A loop that displays an arginine beside a tyrosine, flanked by helices bearing both aliphatic and polar side chains, poses a mixed chemical problem. A binder has to accommodate charge, an aromatic ring, exposed backbone and greasy surface within one small area. Here that site belongs to holo-[acyl-carrier-protein] synthase from Veillonella, and the binder is a nanobody.

Target sequence: MKLGIDIIEIERIQKAIERNNAFIERVYTPTEVSYCKGKGKHQYESFAGLYAAKEAFLKALGTGMRYGSWQEIQIDHDELGAPYITISGVFKNIFEQAGYSDVQVSISHCQNIAMAQVILSK

Starting nanobody: EVQLVESGGRLVRTGGSLRLSCAASGSVSSIKNMGWFRQAPGKEREVVALINYDEGVTWHADFVKGRFTISRDNAKNTVYLQMNSLKPEDTAVYYCAARTYDRSSWYWGQGTQVTVSS

Structure prediction before any mutation:
Amino acid sequence: MKLGIDIIEIERIQKAIERNNAFIERVYTPTEVSYCKGKGKHQYESFAGLYAAKEAFLKALGTGMRYGSWQEIQIDHDELGAPYITISGVFKNIFEQAGYSDVQVSISHCQNIAMAQVILSK
Amino acid sequence: EVQLVESGGRLVRTGGSLRLSCAASGSVSSIKNMGWFRQAPGKEREVVALINYDEGVTWHADFVKGRFTISRDNAKNTVYLQMNSLKPEDTAVYYCAARTYDRSSWYWGQGTQVTVSS
């Protein structure tokens, strides 16, 4: 079992997205962009939460943002709105070859801060 | 554009050693990561070893158990895979791969065949 956590200021993510179209394209999948923009005025909380989830995943995996890309870690939501992670590319290879079979994520935010925790289990 | 040329694959006996080389050319200053993948007949391609160019940090798959070592010669823009204690299950086509900072996809070499006989 491996654990990762990340905390990020929502305003920092908002500024990065507003300043740089390349940031949103580099970090988020089209599905994630649609999901977050669908939140309207609350979209930056969602963008920040997804960013924190990707960072938490990479901390748990132990690679950092090396070898793979941000879009290989996609945060999806079930019918009840609960997040789950879909892994692809080289990060999927590393995850499976390390013997992990399950990944769980939780995302929360308050006024200024988004947080995510990820658990990898065999 | 990045071009990759592997060499060194051949037939070796179980327990033997082999070193694969991968020479990178083209936009080599844009390379962020390199690695070795392999594909045995009827199986999916799997990652064997990776190296991050910025930090020099390496990663190796558990199934090589310290038997394989990825390394880099900066002066020649070349990465190596030193393979020791080879087993028949290491038989595969080995691919060199590179990822640049401006793309999410990998550039691939043509592959080099490694065959380990009992």

All structures and binding outcomes here are computed, and none has been measured. Numbering runs sequentially along each chain and follows no antibody scheme.

In the starting model, the binder's Asn33, in CDR1, hydrogen-bonds to the backbone of target Tyr67 and rests against that residue. From CDR2, Leu50 and Trp59 also meet the tyrosine, while Asn52, Glu55 and Val57 gather around target Arg66. CDR3 reaches target Gly68, Glu72 and Val90, and the framework meets target Asn93 and Gln97. Every swap is made in the binder and compared with the incumbent, the best design so far.

The predicted affinity conferred by Val57→Thr trails that of the starting design. Valine lies against target Arg66, and its backbone hydrogen-bonds to target Tyr67. Threonine has much the same shape but trades a methyl for a hydroxyl, which may be costly to shield from water. The variant cannot be placed reliably on the target, so this remains an inference.

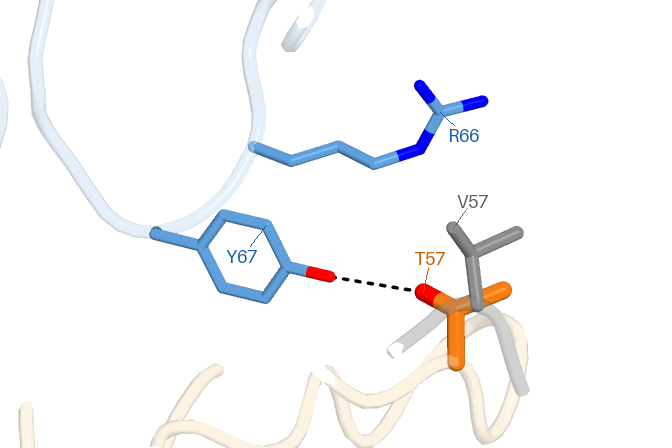
Val57→Thr is shown with the old side chain in gray, the new one in orange, and target Arg66 and Tyr67 in blue. Dashes in these pictures mark polar contacts in a single prediction; the discussion ignores those that don't recur across predictions.

Summary for Leu50→Glu + Asn52→Trp: a large predicted setback. In the incumbent, Leu50 touches target Tyr67 and Asn52 touches target Arg66, but the variant has no dependable pose. A charge beside the aromatic ring or extra bulk beside the arginine could each be responsible.

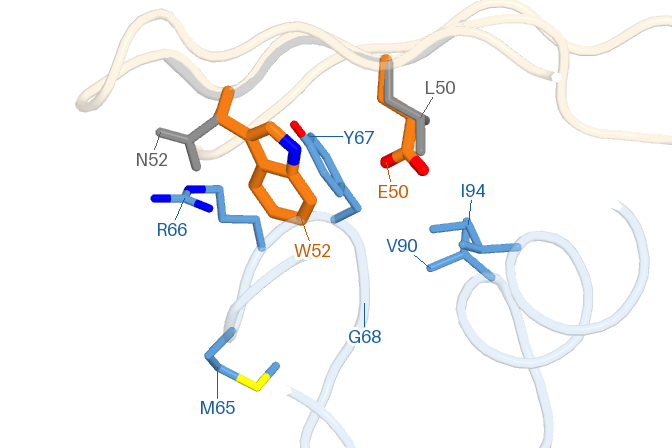
Leu50→Glu + Asn52→Trp is laid onto the incumbent's pose, near target Arg66, Tyr67, Val90 and Ile94.

Against the target, Val57→Trp makes for a much worse predicted binder. No trustworthy arrangement replaces valine's contacts with target Arg66 and Tyr67. With the binder's backbone so close to that loop, there is probably little room for an indole.

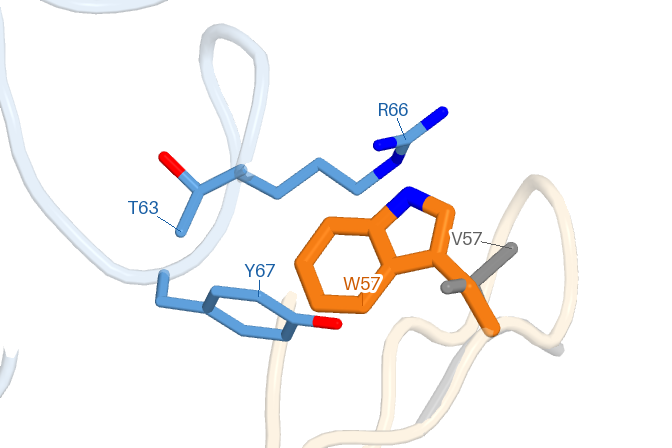
Val57→Trp is overlaid on the incumbent's pose beside target Thr63, Arg66 and Tyr67.

As a result of Val57→Trp + Trp59→Arg, computed affinity decreases sharply. The binding mode is uncertain, and the ring at position 59 that spanned target Tyr67 and Ile94 is gone. Since Trp57 alone is already very damaging, this design says little about the arginine.

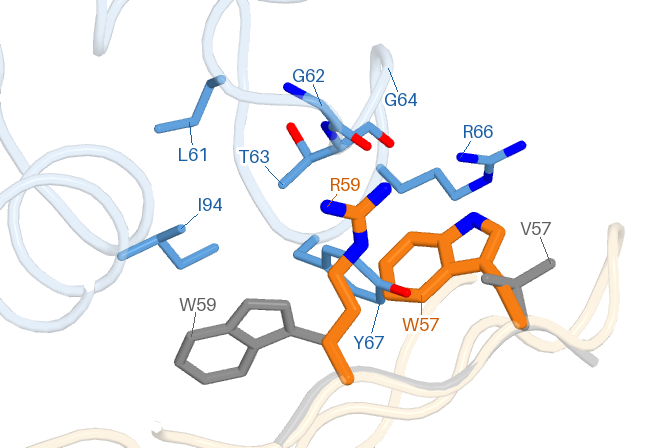
Val57→Trp + Trp59→Arg is superimposed on the incumbent's pose, with target Thr63, Arg66, Tyr67 and Ile94.

If the binder takes on Val57→Asp + Arg99→Tyr, its engagement is expected to be severely impaired. Arg99, in CDR3, forms a salt bridge with target Glu72 and hydrogen-bonds to the backbone of target Tyr67 and Gly68. Tyrosine cannot supply that charge, and aspartate puts a carboxylate where valine was packed. Without a credible pose, neither swap can be singled out.

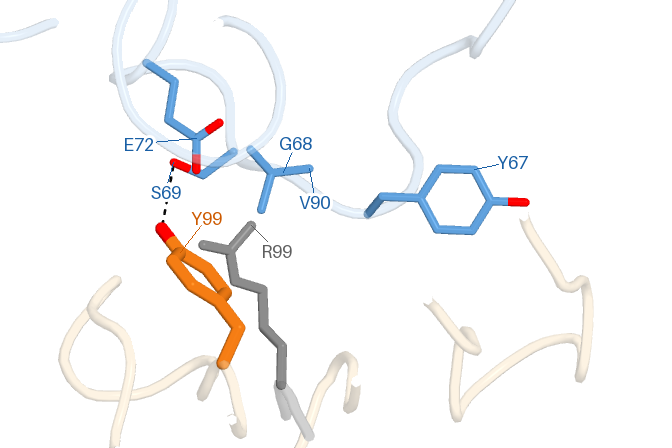
The Arg99→Tyr swap appears with target Tyr67, Gly68, Ser69 and Glu72.

The Val57→Ala + Arg99→Leu variant is predicted to gain affinity, and it becomes the incumbent. Ala57 only grazes target Arg66 and Tyr67, while Leu99 gives up arginine's polar bonds and lies against target Gly68 and Ser69. Elsewhere, binder Phe37 meets target Val90, and the backbones of binder Thr58 and Asp62 hydrogen-bond to target Tyr67 and Gln97, respectively. The smaller side chains may let the nanobody settle differently, repaying the lost salt bridge, though the credit belongs to the pair.

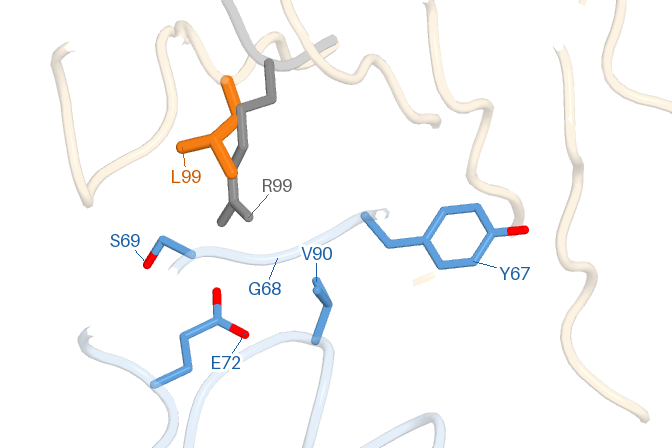
The Arg99→Leu swap is drawn among target Tyr67, Gly68, Ser69 and Glu72.

The modelled affinity conferred by Asn33→Phe + Leu50→Trp falls far below the incumbent's. Phenylalanine cannot make asparagine's hydrogen bond to the backbone of target Tyr67, and tryptophan must fit where leucine now touches target Tyr67 and Val90. Crowding is plausible, but the complex is too uncertain to show it.

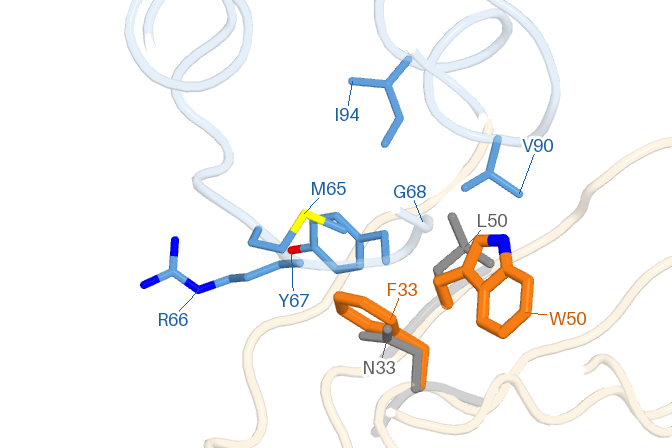
Asn33→Phe + Leu50→Trp is laid onto the incumbent's pose around target Tyr67, Val90 and Ile94.

For Ala57→Thr, the prediction is a major setback. Both side chains merely brush target Arg66 and Tyr67, so the contacts do not explain it. Threonine has now lost to both valine and alanine, which suggests that a hydroxyl is unwelcome here.

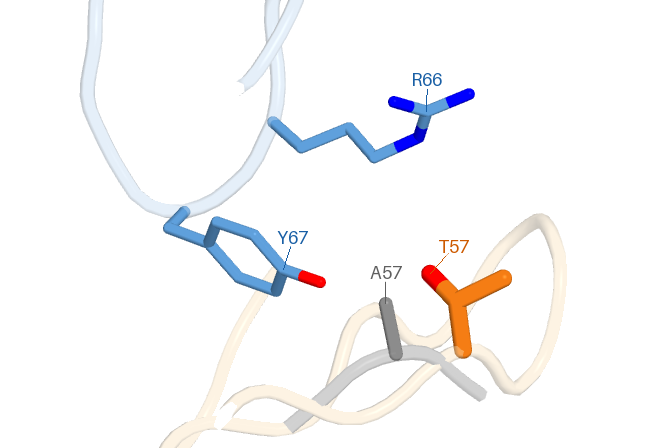
Ala57→Thr is seen next to target Arg66 and Tyr67.

Against the target, Glu55→Asp makes for a far better predicted binder and is carried forward. Glutamate already forms a salt bridge with target Arg66. Aspartate keeps the bridge and also nestles against the arginine. Being one methylene shorter, it probably holds its partner closer and sacrifices less flexibility on binding.

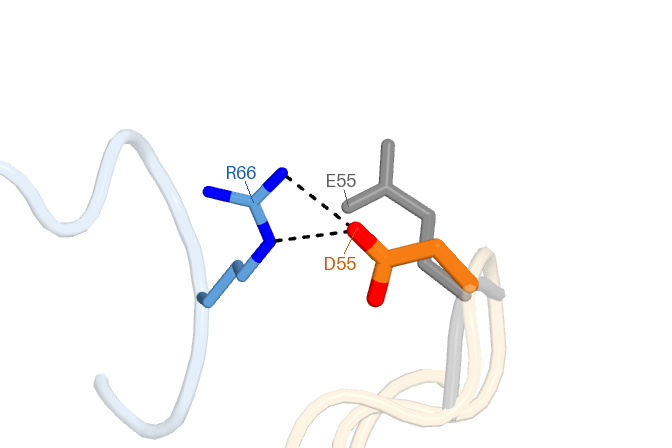
Glu55→Asp is shown with target Arg66.

As a result of Asn33→Pro + Ile51→Val + Asp55→Thr, predicted affinity drops steeply, and no reliable pose emerges. Proline cannot donate a hydrogen bond to target Tyr67, and threonine has no charge to pair with target Arg66. Ile51 has only marginal contact with the tyrosine, making the other two swaps the likelier causes.

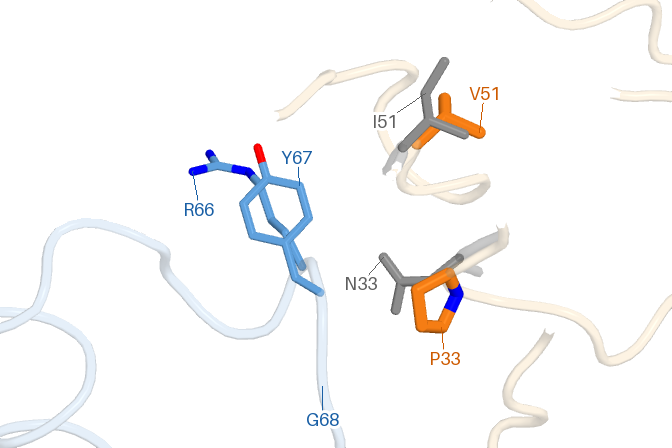
The Asn33→Pro and Ile51→Val swaps appear beside target Arg66, Tyr67 and Gly68.

If the binder takes on Lys32→Glu + Asn33→Ala + Ala57→Ser, its modelled engagement is greatly weakened. Position 32 exchanges its contacts with target Met65 for a salt bridge to target Arg26, which binder Tyr101 now leans on too, and Ser57 hydrogen-bonds to target Tyr67. However, Ala33 touches that tyrosine without bonding to its backbone, and binder Trp59 leaves target Asn93. The new polar contacts apparently do not repay what is lost.

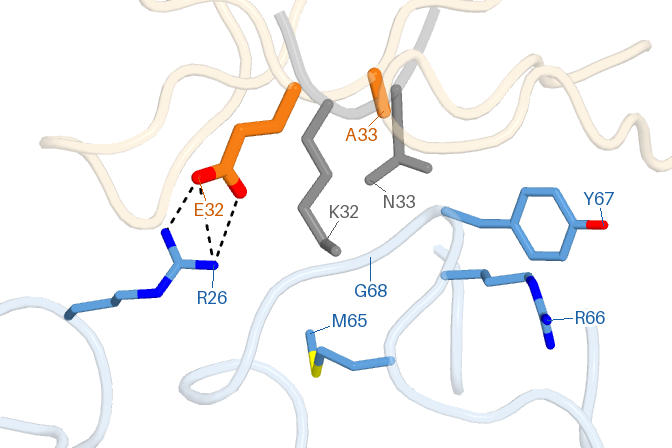
The Lys32→Glu and Asn33→Ala swaps are drawn with target Arg26, Met65 and Tyr67.

The Gly56→Ser + Tyr101→Asn + Ser104→Pro variant is expected to gain affinity, and it takes over as the incumbent. The contacts offer no clear reason. Position 56 still has no lasting partner, position 101 still skims target Arg26, and binder Lys32 loses its hold on target Met65. Pro104 keeps serine's backbone hydrogen bond to target Ser69 and its contact with target Gln71. Adding proline and replacing glycine might stiffen the loops, but no swap is tested alone.

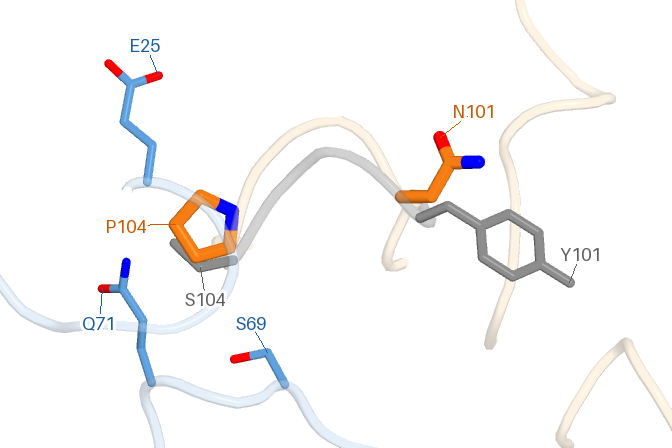
The Tyr101→Asn and Ser104→Pro swaps are shown with target Glu25, Ser69 and Gln71.

The computed affinity conferred by Asn33→Gly trails the incumbent's by a wide margin. Glycine loses both the hydrogen bond to target Tyr67 and the packing against it. This lone swap is the most direct evidence that the asparagine matters, although a floppier CDR1 may add to the cost.

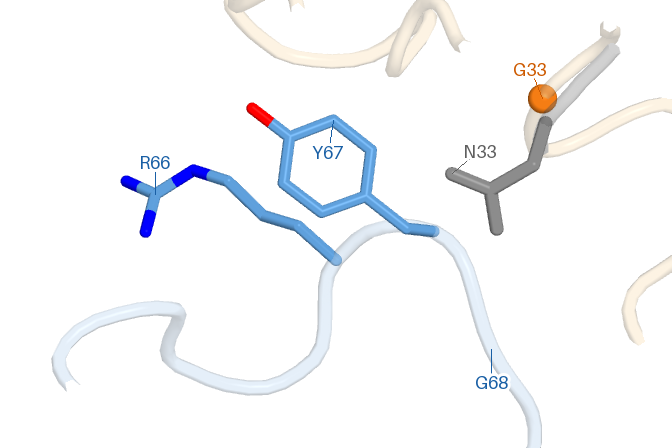
Asn33→Gly is seen against target Arg66, Tyr67 and Gly68.

Summary for Asn33→Ala + Tyr53→Phe + Ala57→Ser: a heavy predicted loss. Again Ala33 touches target Tyr67 without the backbone bond, while Ser57 adds a hydrogen bond to that residue. Position 53 makes no stable contact either way. The backbone of binder Val47 gains a bond to target Asn93, but binder Asp55 and Trp59 lose packing with target Arg66 and Asn93, respectively, and binder His60 loses its backbone bond to target Gln97. The disturbance seems to spread well beyond the swaps.

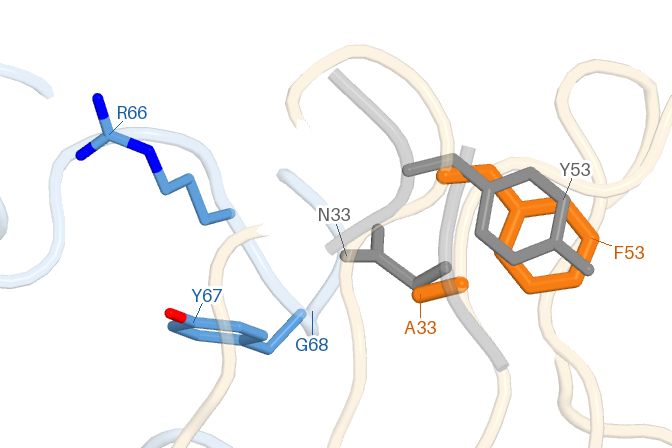
The Asn33→Ala and Tyr53→Phe swaps appear with target Arg66, Tyr67 and Gly68.

Against the target, Asn33→Val + Asp55→Gln + Thr58→Phe makes for a far weaker predicted binder, whose placement is unresolved. Valine lacks the amide that bonds to target Tyr67, and glutamine lacks the charge for target Arg66. Phenylalanine might also disturb the backbone bond from position 58 to the tyrosine.

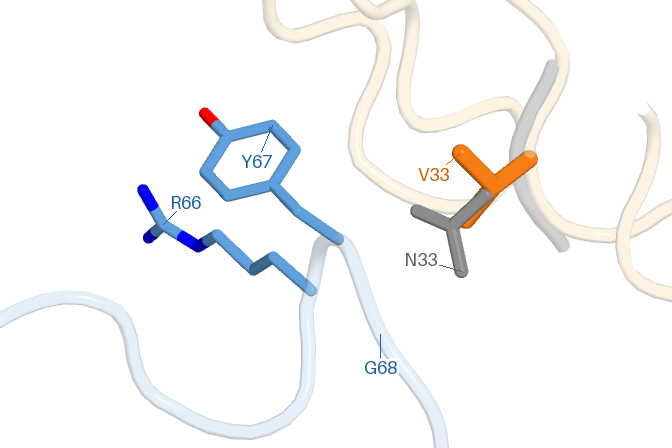
The Asn33→Val swap is drawn near target Arg66, Tyr67 and Gly68.

As a result of Asn33→Tyr, modelled affinity decreases greatly, and the complex has no convincing geometry. Tyrosine can donate a hydrogen bond, but its hydroxyl sits beyond a bulky ring, probably too far out to reach the backbone of target Tyr67 as asparagine does.

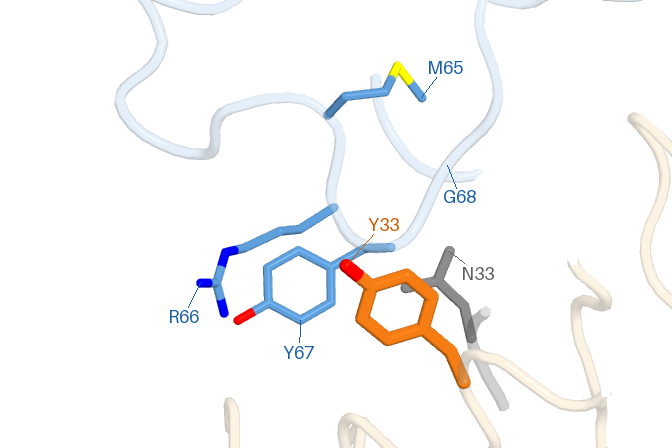
Asn33→Tyr is shown alongside target Met65, Arg66, Tyr67 and Gly68.

The best design overall carries Glu55→Asp + Gly56→Ser + Val57→Ala + Arg99→Leu + Tyr101→Asn + Ser104→Pro. It is predicted to bind far better than the starting nanobody, and its interface is modelled with confidence.

Final sequence: EVQLVESGGRLVRTGGSLRLSCAASGSVSSIKNMGWFRQAPGKEREVVALINYDDSATWHADFVKGRFTISRDNAKNTVYLQMNSLKPEDTAVYYCAALTNDRPSWYWGQGTQVTVSS

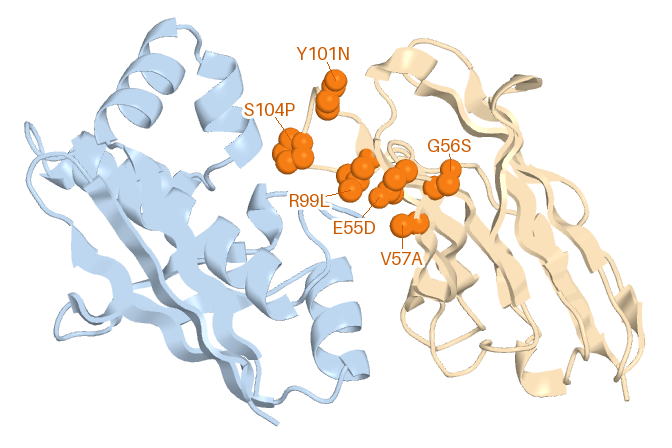
The whole final complex has the target in pale blue and the binder in pale orange, with orange spheres marking side chains that differ from the start.

The predictions favor a binder that grips the target's Arg66 and Tyr67 with short, well-placed polar side chains. At binder position 33 that means asparagine, bonded to the tyrosine's backbone, since every design replacing it fares much worse. At position 55 it means aspartate, which is preferred to glutamate as the arginine's partner. A small Ala57 and an uncharged Leu99 are favored as a pair, and Ser56, Asn101 and Pro104 as a group.

Around this center, binder Leu50, Trp59, Phe37 and Trp106 provide hydrophobic cover for target Tyr67, Val90 and Ile94, while the framework backbone bonds to target Gln97, although these contributions are not tested individually. The predictions argue against bulk or polarity at binder position 57, large rings at 33, 50 and 52, and loss of the negative charge at 55, with the cases at 50, 52 and 55 resting only on combined swaps.